# Mutating an antibody Fv against a DUF2442 protein

The target was a DUF2442 domain-containing protein from Pseudomonadota. Its binding site spanned helices, strands and loops, mixing hydrophobic side chains with acidic ones.

Target sequence: MVAVKVLEGYRLWVRFDDGVEGEVDMGQLVHSPAAGVFAALVDQDIFAKAYVEHGAVTWPGELDLAPDAMHDEIKQNGIWVLR

The binder was an antibody Fv, made of a heavy (VH) and a light (VL) variable domain.

Starting sequences: VH: QVQLQQSGSEMARPGASVKLPCKASGDDFTKTFIHWVKQRHGHGPEWIGNIYPKNGLINYAEKFKNKVTLTVDRSSRTVYMHLSRLTSEDSAVYYCTRAEGFHPMDYWGQGTSLTVSS VL: DILMTQTPLSLPVSLGDQASISCRSSQNLQGYFGSSHHEWYLQRPGQSPKLLIYKTSKRASGVPDRFSGSGSGTDFTLKISRVEAEDLGIYYCFQYTFSPFTFGGGTKLEIK

The two are predicted to dock like this:
């Protein structure tokens, strides 16, 4: 993964080094009662700090998303919707 | 330095309610979850729920939803755990803990020992 | 709720022994993460639990390097390379991935 941009509505745009690109939609997950460790991302100040580290979307505090699962979902569907 | 101040002991009668304070000091109150953990004597800990004081987000374990209510007083930097309809099963040590952002529960209060007896 | 099963329930050792404690979760703890949010705590007599390991293998601040964590998916292990007297107590595994967060039942590390 080479790029991430924060979009409105708890969404990200991402691009991989093979040219695959698309969106990650986290809106359902972060508002879920079962969000677990992701619940803090409902805070827009935290969500907006997404960056790329070691090829993965990462937030300060060592929270990251699985890049291989993201790539496969985006390649197939253009979007990864997290629930 | 972050500190979580809890009352040491609380006593209550069956059927009553109690309100357990957890007072945070330090500069990270608005960036932390405050978690609550129950531990009966001779048993392992149980996670009760948490609250994010900045925005009031609250999560409960299902088994505690009808027993526990979490509230926050931001002006006093205190989170409260309300326990209702007390029984002897509620006698335990109750810890509050904090987790900054996504970090684990790395600081624990000393615990409040609640005794429910007639 | 995710059930966390620890083995053994009791682990008698001599000082200086190696120790290994296992934790199995009822479902995969990876979720959407690059790594699992699995943790180990030590509770010494009369004390609150103390964080030892987080994110499966990362040592918390001040934790000696004789403690190591490993695992993935549903199977996780804590190892102590040389047990010291201060290591005695009850060890709990904990999953911090999915609400409600859940502890294991505990493993008592004690002198035989």

Every structure and outcome here was predicted by computer, and none was measured. Numbering runs sequentially along each chain; binder residues are marked VH or VL, and unmarked residues belong to the target. Each mutant was made from, and compared with, the best design so far, called the template.

## Aspartate in place of VH Asn55, leucine in place of VL Tyr32

This mutant ranked lower than the starting design. In CDR-L1, VL Tyr32 had nestled against Leu29, Phe38, Trp80 and Leu82 and hydrogen-bonded to the backbones of Ala66 and Arg83, while VH Asn55 only grazed Val42. Leucine lacks tyrosine's ring and hydroxyl, but no reliable pose emerged to show the consequences.

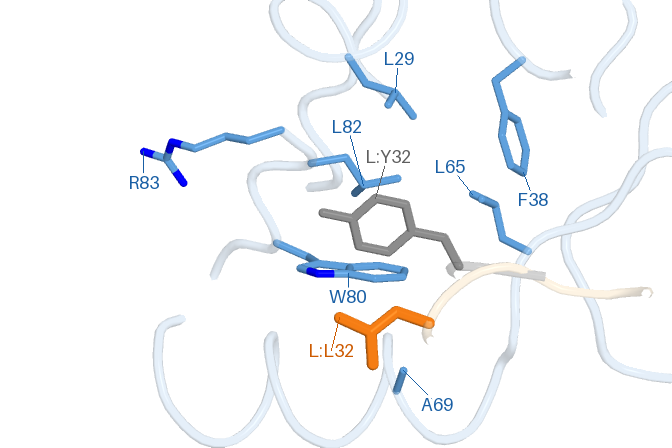
Leucine (orange) in place of VL Tyr32 (gray), with target residues including Leu29, Phe38 and Trp80 in blue. Only one of the repeated predictions is pictured each time, with dashes for its possible hydrogen bonds; the text follows the consensus of the predictions, so the two can differ.

## Isoleucine in place of VH Phe102, tryptophan in place of VL Phe33

The pair ranked far lower. VH Phe102, in CDR-H3, had covered a hydrophobic patch of Val37, Ala40, Leu41, Ile46, Trp59 and Leu63, and VL Phe33 had touched Val37, Phe38 and Leu63. The new arrangement was uncertain; isoleucine may have underfilled the patch, or tryptophan crowded its edge.

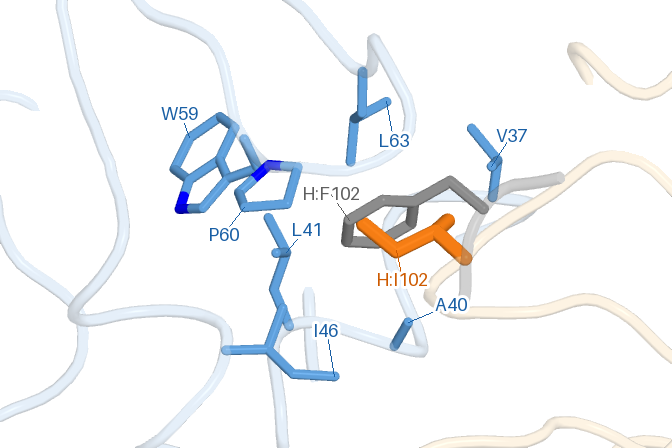
Isoleucine in place of VH Phe102, with target Leu41, Ile46, Trp59 and Leu63.

## Histidine in place of VL Phe98, methionine in place of VL Ser99

These CDR-L3 mutations lowered the ranking. Both original residues had brushed Gly36, and the serine also Pro33. Such light contacts did not explain the drop, and the mutant could not be placed reliably.

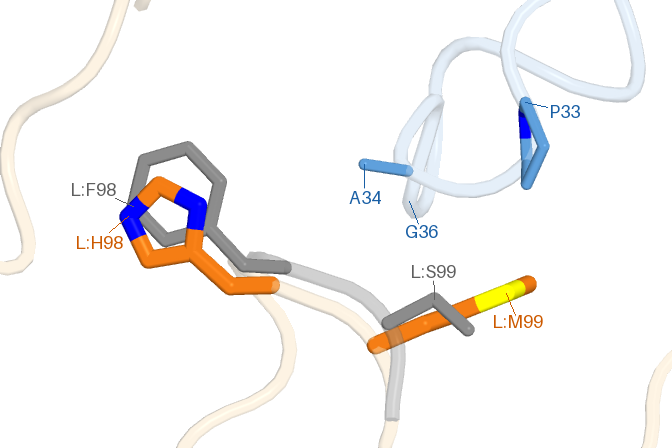
Histidine and methionine in place of VL Phe98 and VL Ser99, near target Pro33, Ala34 and Gly36.

## Proline in place of VH Asn55, alanine in place of VH Leu57

The result ranked below the template. VH Leu57 had rested on Ala39, with VH Asn55 just reaching Val42. Alanine may have been too short, or proline may have distorted CDR-H2, though no dependable structure supported either idea.

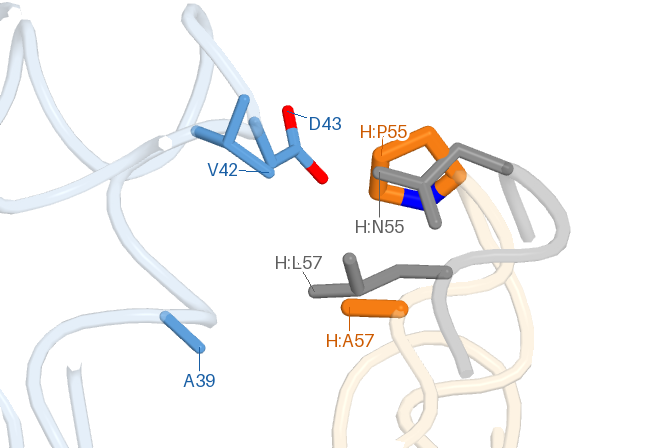
Proline and alanine in place of VH Asn55 and VH Leu57, near target Ala39, Val42 and Asp43.

## Glycine in place of VL Tyr32, arginine in place of VL Tyr96

The ranking hardly moved, and the template was retained. Glycine gave up the tyrosine's contacts, merely skimming Ala69 and Trp80; the arginine, like its predecessor, touched the target only lightly. Meanwhile VL Phe33 left Val37 and Leu63 and took over packing against Trp80 and Leu82, along with the Ala66 backbone bond. The neighboring ring apparently filled the vacancy.

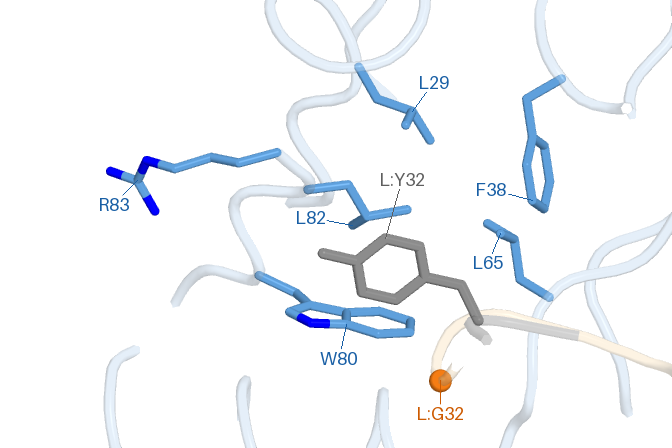
Glycine in place of VL Tyr32, with target Phe38, Trp80 and Leu82.

## Tyrosine in place of VH Phe102, threonine in place of VL Phe101

This combination ranked lower. Tyrosine added a hydroxyl to a ring that had sat among hydrophobic residues, where burying a polar group can be costly. Threonine removed a ring that had lain against Gly36. Either could have mattered, and the new contacts were unresolved.

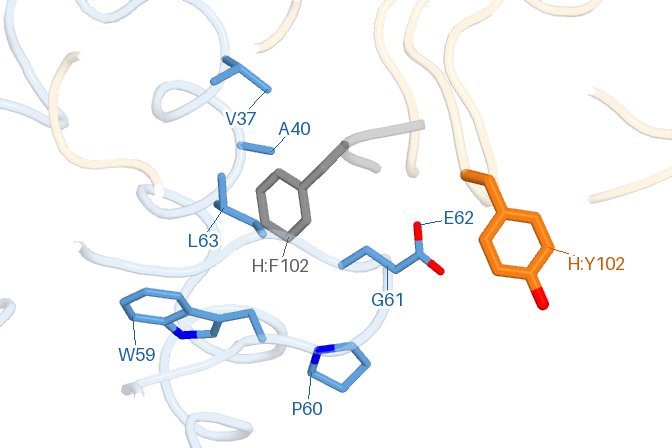
Tyrosine in place of VH Phe102, overlaid on the template's pose, near target Trp59, Pro60 and Leu63.

## Isoleucine in place of VH Phe33, serine in place of VL Tyr54

The mutant fell below the template. VH Phe33, in CDR-H1, had covered Ala39 and Ala40, whereas the framework residue VL Tyr54 scarcely met Glu62. A flat ring may suit those small alanines better than a branched chain, but the mutant gave no trustworthy pose.

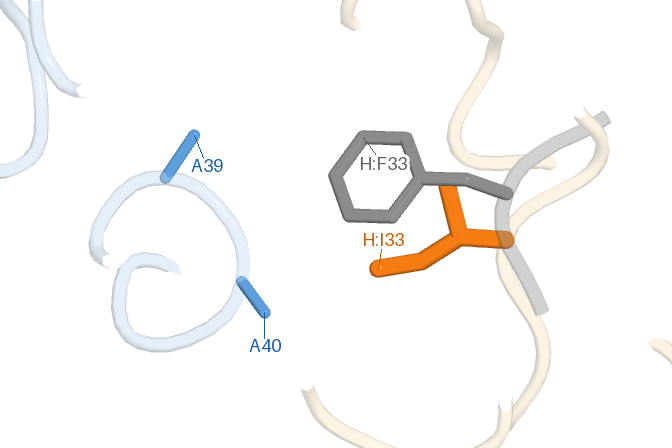
Isoleucine in place of VH Phe33, beside target Ala39 and Ala40.

## Arginine in place of VL Tyr32, aspartate in place of VL Ser99

A far lower ranking followed. One charge replaced the ring beside Leu29, Phe38, Trp80 and Leu82, and another replaced the serine near Pro33 and Gly36. Neither group of residues offered a countercharge, a plausible difficulty, although the mutant's placement remained uncertain.

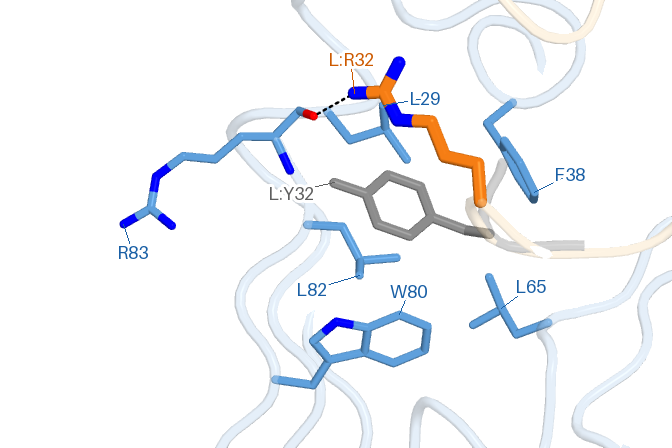
Arginine in place of VL Tyr32, with target Leu29, Phe38, Trp80 and Arg83.

## Histidine in place of VH Tyr52, phenylalanine in place of VL Tyr32

Together these ranked lower. VH Tyr52, in CDR-H2, had packed against and hydrogen-bonded to Asp43, and VL Tyr32 had bonded to the Arg83 backbone. Both mutations kept a ring but removed a hydroxyl, suggesting that one or both bonds mattered. No convincing pose was available to check.

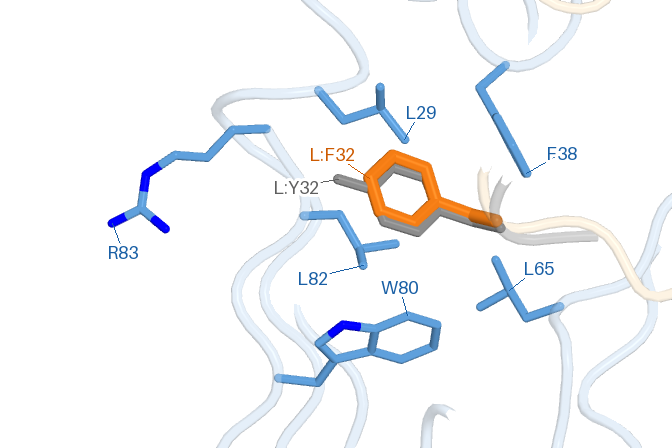
Phenylalanine in place of VL Tyr32, with target Trp80, Leu82 and Arg83.

## Serine in place of VH Ala99, serine in place of VL Phe33

This mutant ranked far higher and became the template. VL Ser33 traded the ring's packing against Val37, Phe38 and Leu63 for hydrogen bonds to the backbone and side chain of Asp64. Nearby, VL His37 gained packing against Val37, VL Tyr96 formed a backbone bond with it, and VH Phe102 exchanged Val37 for Gly61.

The small polar residue may have let the loops settle closer. VH position 99 had no consistent target contact before or after, though an indirect contribution remained possible.

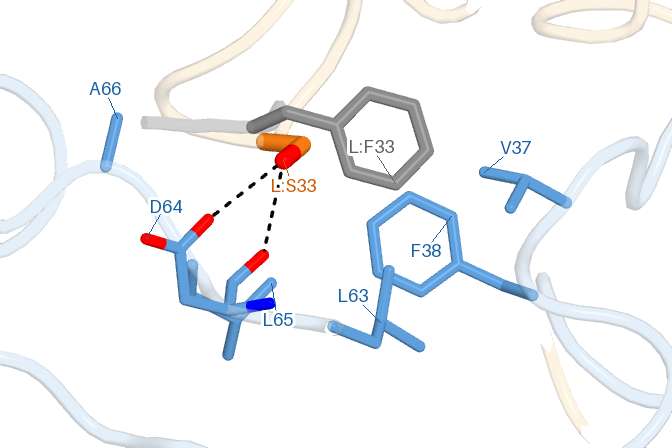
Serine in place of VL Phe33, with target Val37, Phe38, Leu63 and Asp64.

## Histidine in place of VL Ser33, leucine in place of VL Lys55

Against the new template, this pair ranked far lower. Histidine leaned on Phe38 instead of bonding to Asp64, and leucine, in CDR-L2, touched Glu62 without lysine's hydrogen bond to its backbone. CDR-L3 also lost bonds to the Val37 and Pro33 backbones. Packing seemingly could not replace this polar network.

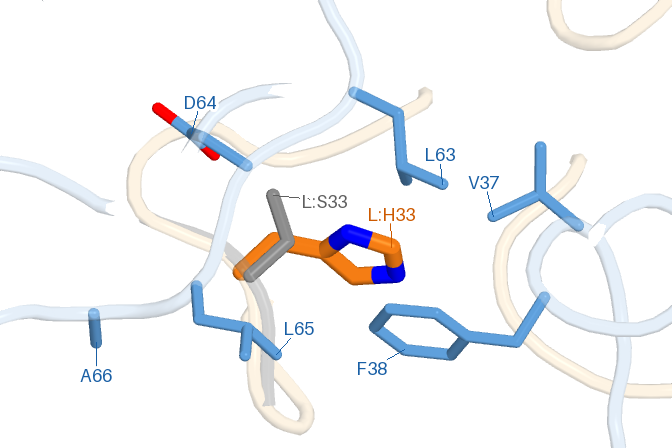
Histidine in place of VL Ser33, near target Phe38 and Asp64.

## Serine in place of VL Tyr32, arginine in place of VL Lys58

The ranking dropped steeply. Arginine preserved lysine's salt bridge with Glu62. Serine retained contact with Phe38, Trp80 and Ala66 but lost Leu29, Leu82 and the Arg83 bond, while VL Ser99 lost its bond to Pro33. The missing ring was the likelier cause, especially as this template had no VL Phe33 to step in.

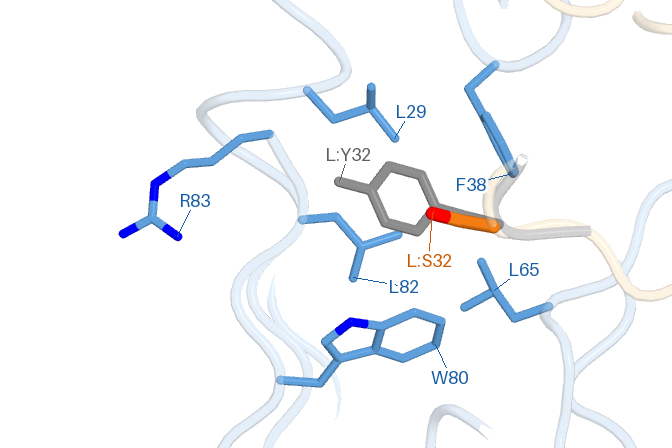
Serine in place of VL Tyr32, with target Leu29, Phe38, Trp80 and Leu82.

## Isoleucine in place of VH Tyr52, leucine in place of VL Ser99

These mutations ranked far below the template. Isoleucine abandoned Asp43 for Ala40, and leucine lay against Pro33 and Gly36, whose backbones serine had hydrogen-bonded. VL Thr97 lost its backbone bond to Val37, although VH Phe102 regained contact there. Neither new side chain could donate a hydrogen bond, which probably contributed.

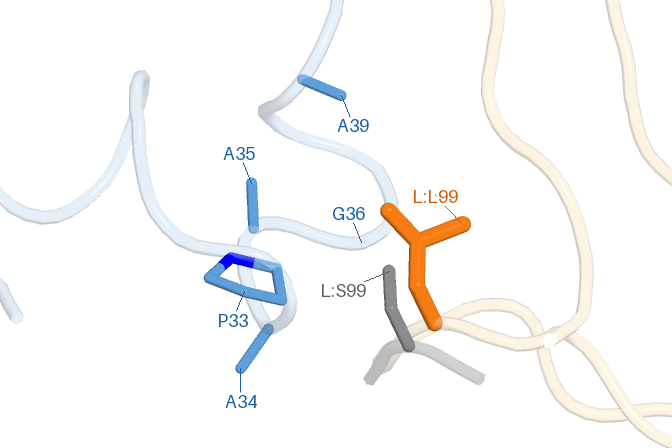
Leucine in place of VL Ser99, beside target Pro33, Ala34 and Gly36.

## Asparagine in place of VH Gly101, tyrosine in place of VL Lys55

The mutant ranked lower. Asparagine grazed Ala40, as glycine had, and also Ile46. Tyrosine kept the Glu62 backbone bond, packed against that residue and added a bond to the Gly61 backbone. These contacts did not explain the decline, though losing a positive charge near Glu62 might.

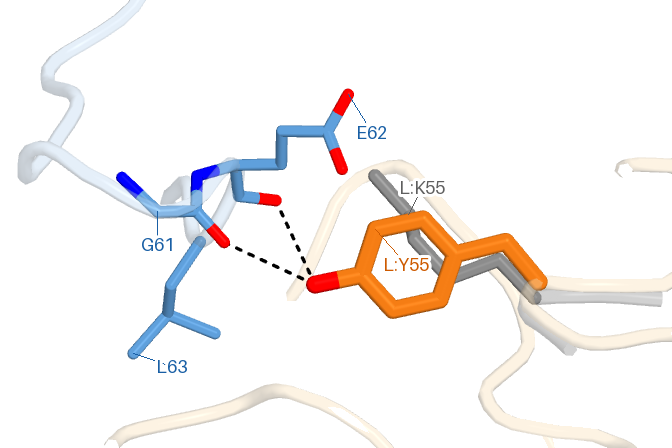
Tyrosine in place of VL Lys55, with target Gly61, Glu62 and Leu63.

## Phenylalanine in place of VH Tyr52, arginine in place of VH His103

This pair ranked about level with the template and was not kept. Phenylalanine lost the Asp43 hydrogen bond, while arginine rested on Gly61 as histidine had. CDR-L3 shed bonds to Pro33, Gly36 and Val37, and VH Phe102 regained Val37. Those bonds were apparently dispensable here, or their loss was offset.

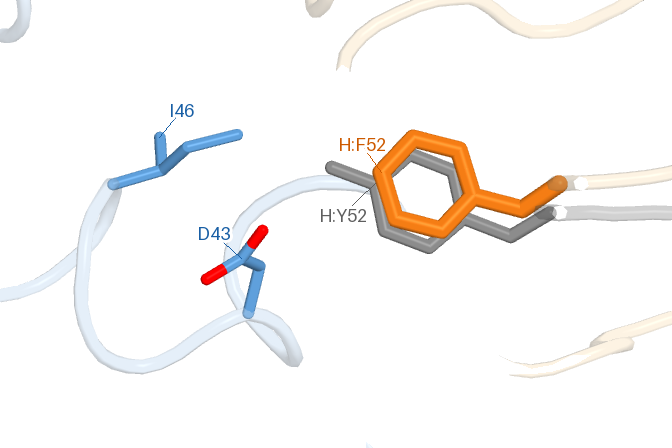
Phenylalanine in place of VH Tyr52, near target Asp43 and Ile46.

## Glutamine in place of VH Thr32, glutamate in place of VL Thr97

The ranking rose, and both mutations entered the template. Glutamate kept threonine's backbone-to-backbone bond with Val37, and VH position 32 still made no lasting contact. Elsewhere, VH lost some packing against Ala39, Asp43 and Gly61, so the contacts left the gain unexplained.

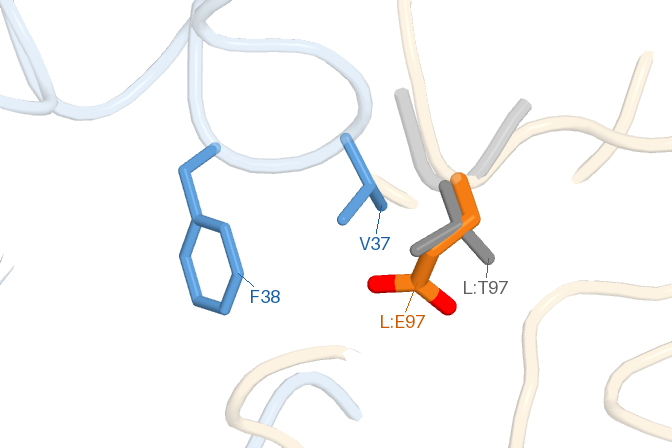
Glutamate in place of VL Thr97, beside target Val37 and Phe38.

## Leucine in place of VH Gly101, arginine in place of VL Gly34

This mutant ranked higher and was carried forward. Leucine reached the hydrophobic Ile46, where glycine had made no stable contact. Arginine kept the bond from its own backbone to Asp64, added a salt bridge with that residue and a hydrogen bond to the His54 backbone, and lay along Asp64, Ala66 and Pro67. Each side chain matched its surroundings chemically, so either or both may have helped.

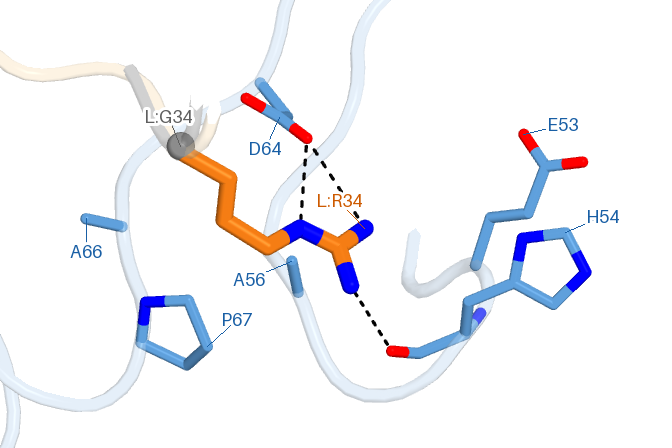
Arginine in place of VL Gly34, with target His54, Asp64, Ala66 and Pro67.

## The final design

The last mutant was the best overall, ranking far higher than the start, with a confidently predicted interface. It carried VH Gln32, VH Ser99, VH Leu101, VL Ser33, VL Arg34 and VL Glu97.

Final sequences: VH: QVQLQQSGSEMARPGASVKLPCKASGDDFTKQFIHWVKQRHGHGPEWIGNIYPKNGLINYAEKFKNKVTLTVDRSSRTVYMHLSRLTSEDSAVYYCTRSELFHPMDYWGQGTSLTVSS VL: DILMTQTPLSLPVSLGDQASISCRSSQNLQGYSRSSHHEWYLQRPGQSPKLLIYKTSKRASGVPDRFSGSGSGTDFTLKISRVEAEDLGIYYCFQYEFSPFTFGGGTKLEIK

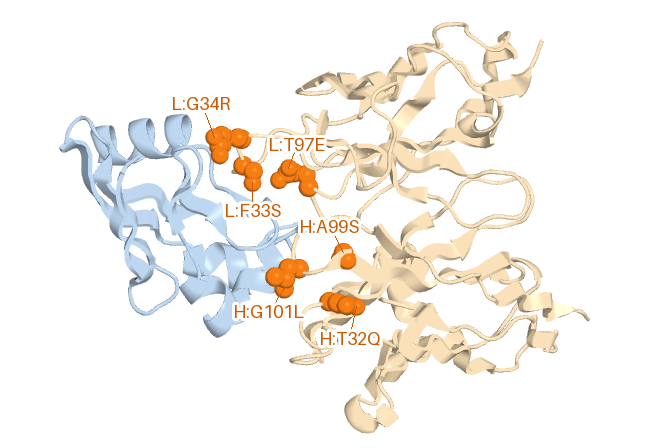
The final complex, with the target pale blue, the binder pale orange and the mutated side chains as orange spheres.

## What this target wanted from a binder

The predictions favored two aromatic anchors: VL Tyr32 against Leu29, Phe38, Trp80 and Leu82, and VH Phe102 against Ala40, Leu41, Ile46 and Leu63. VH Phe33, VH Leu57 and VH Leu101 extended the hydrophobic contact.

Around these, they favored polar or positive partners for the target's acids: VL Ser33 and VL Arg34 at Asp64, VL Lys55 and VL Lys58 at Glu62, and VH Tyr52 and VH Lys54 at Asp43. CDR-L3 held Val37 through its backbone and kept a small serine at VL position 99.

Because mutations came in pairs, individual blame remained tentative. Still, the predictions argued against replacing VH Phe102, removing VL Tyr32 with no ring to fill its place, putting bulky residues at VL positions 33 or 99, and giving up the charge of VL Lys55.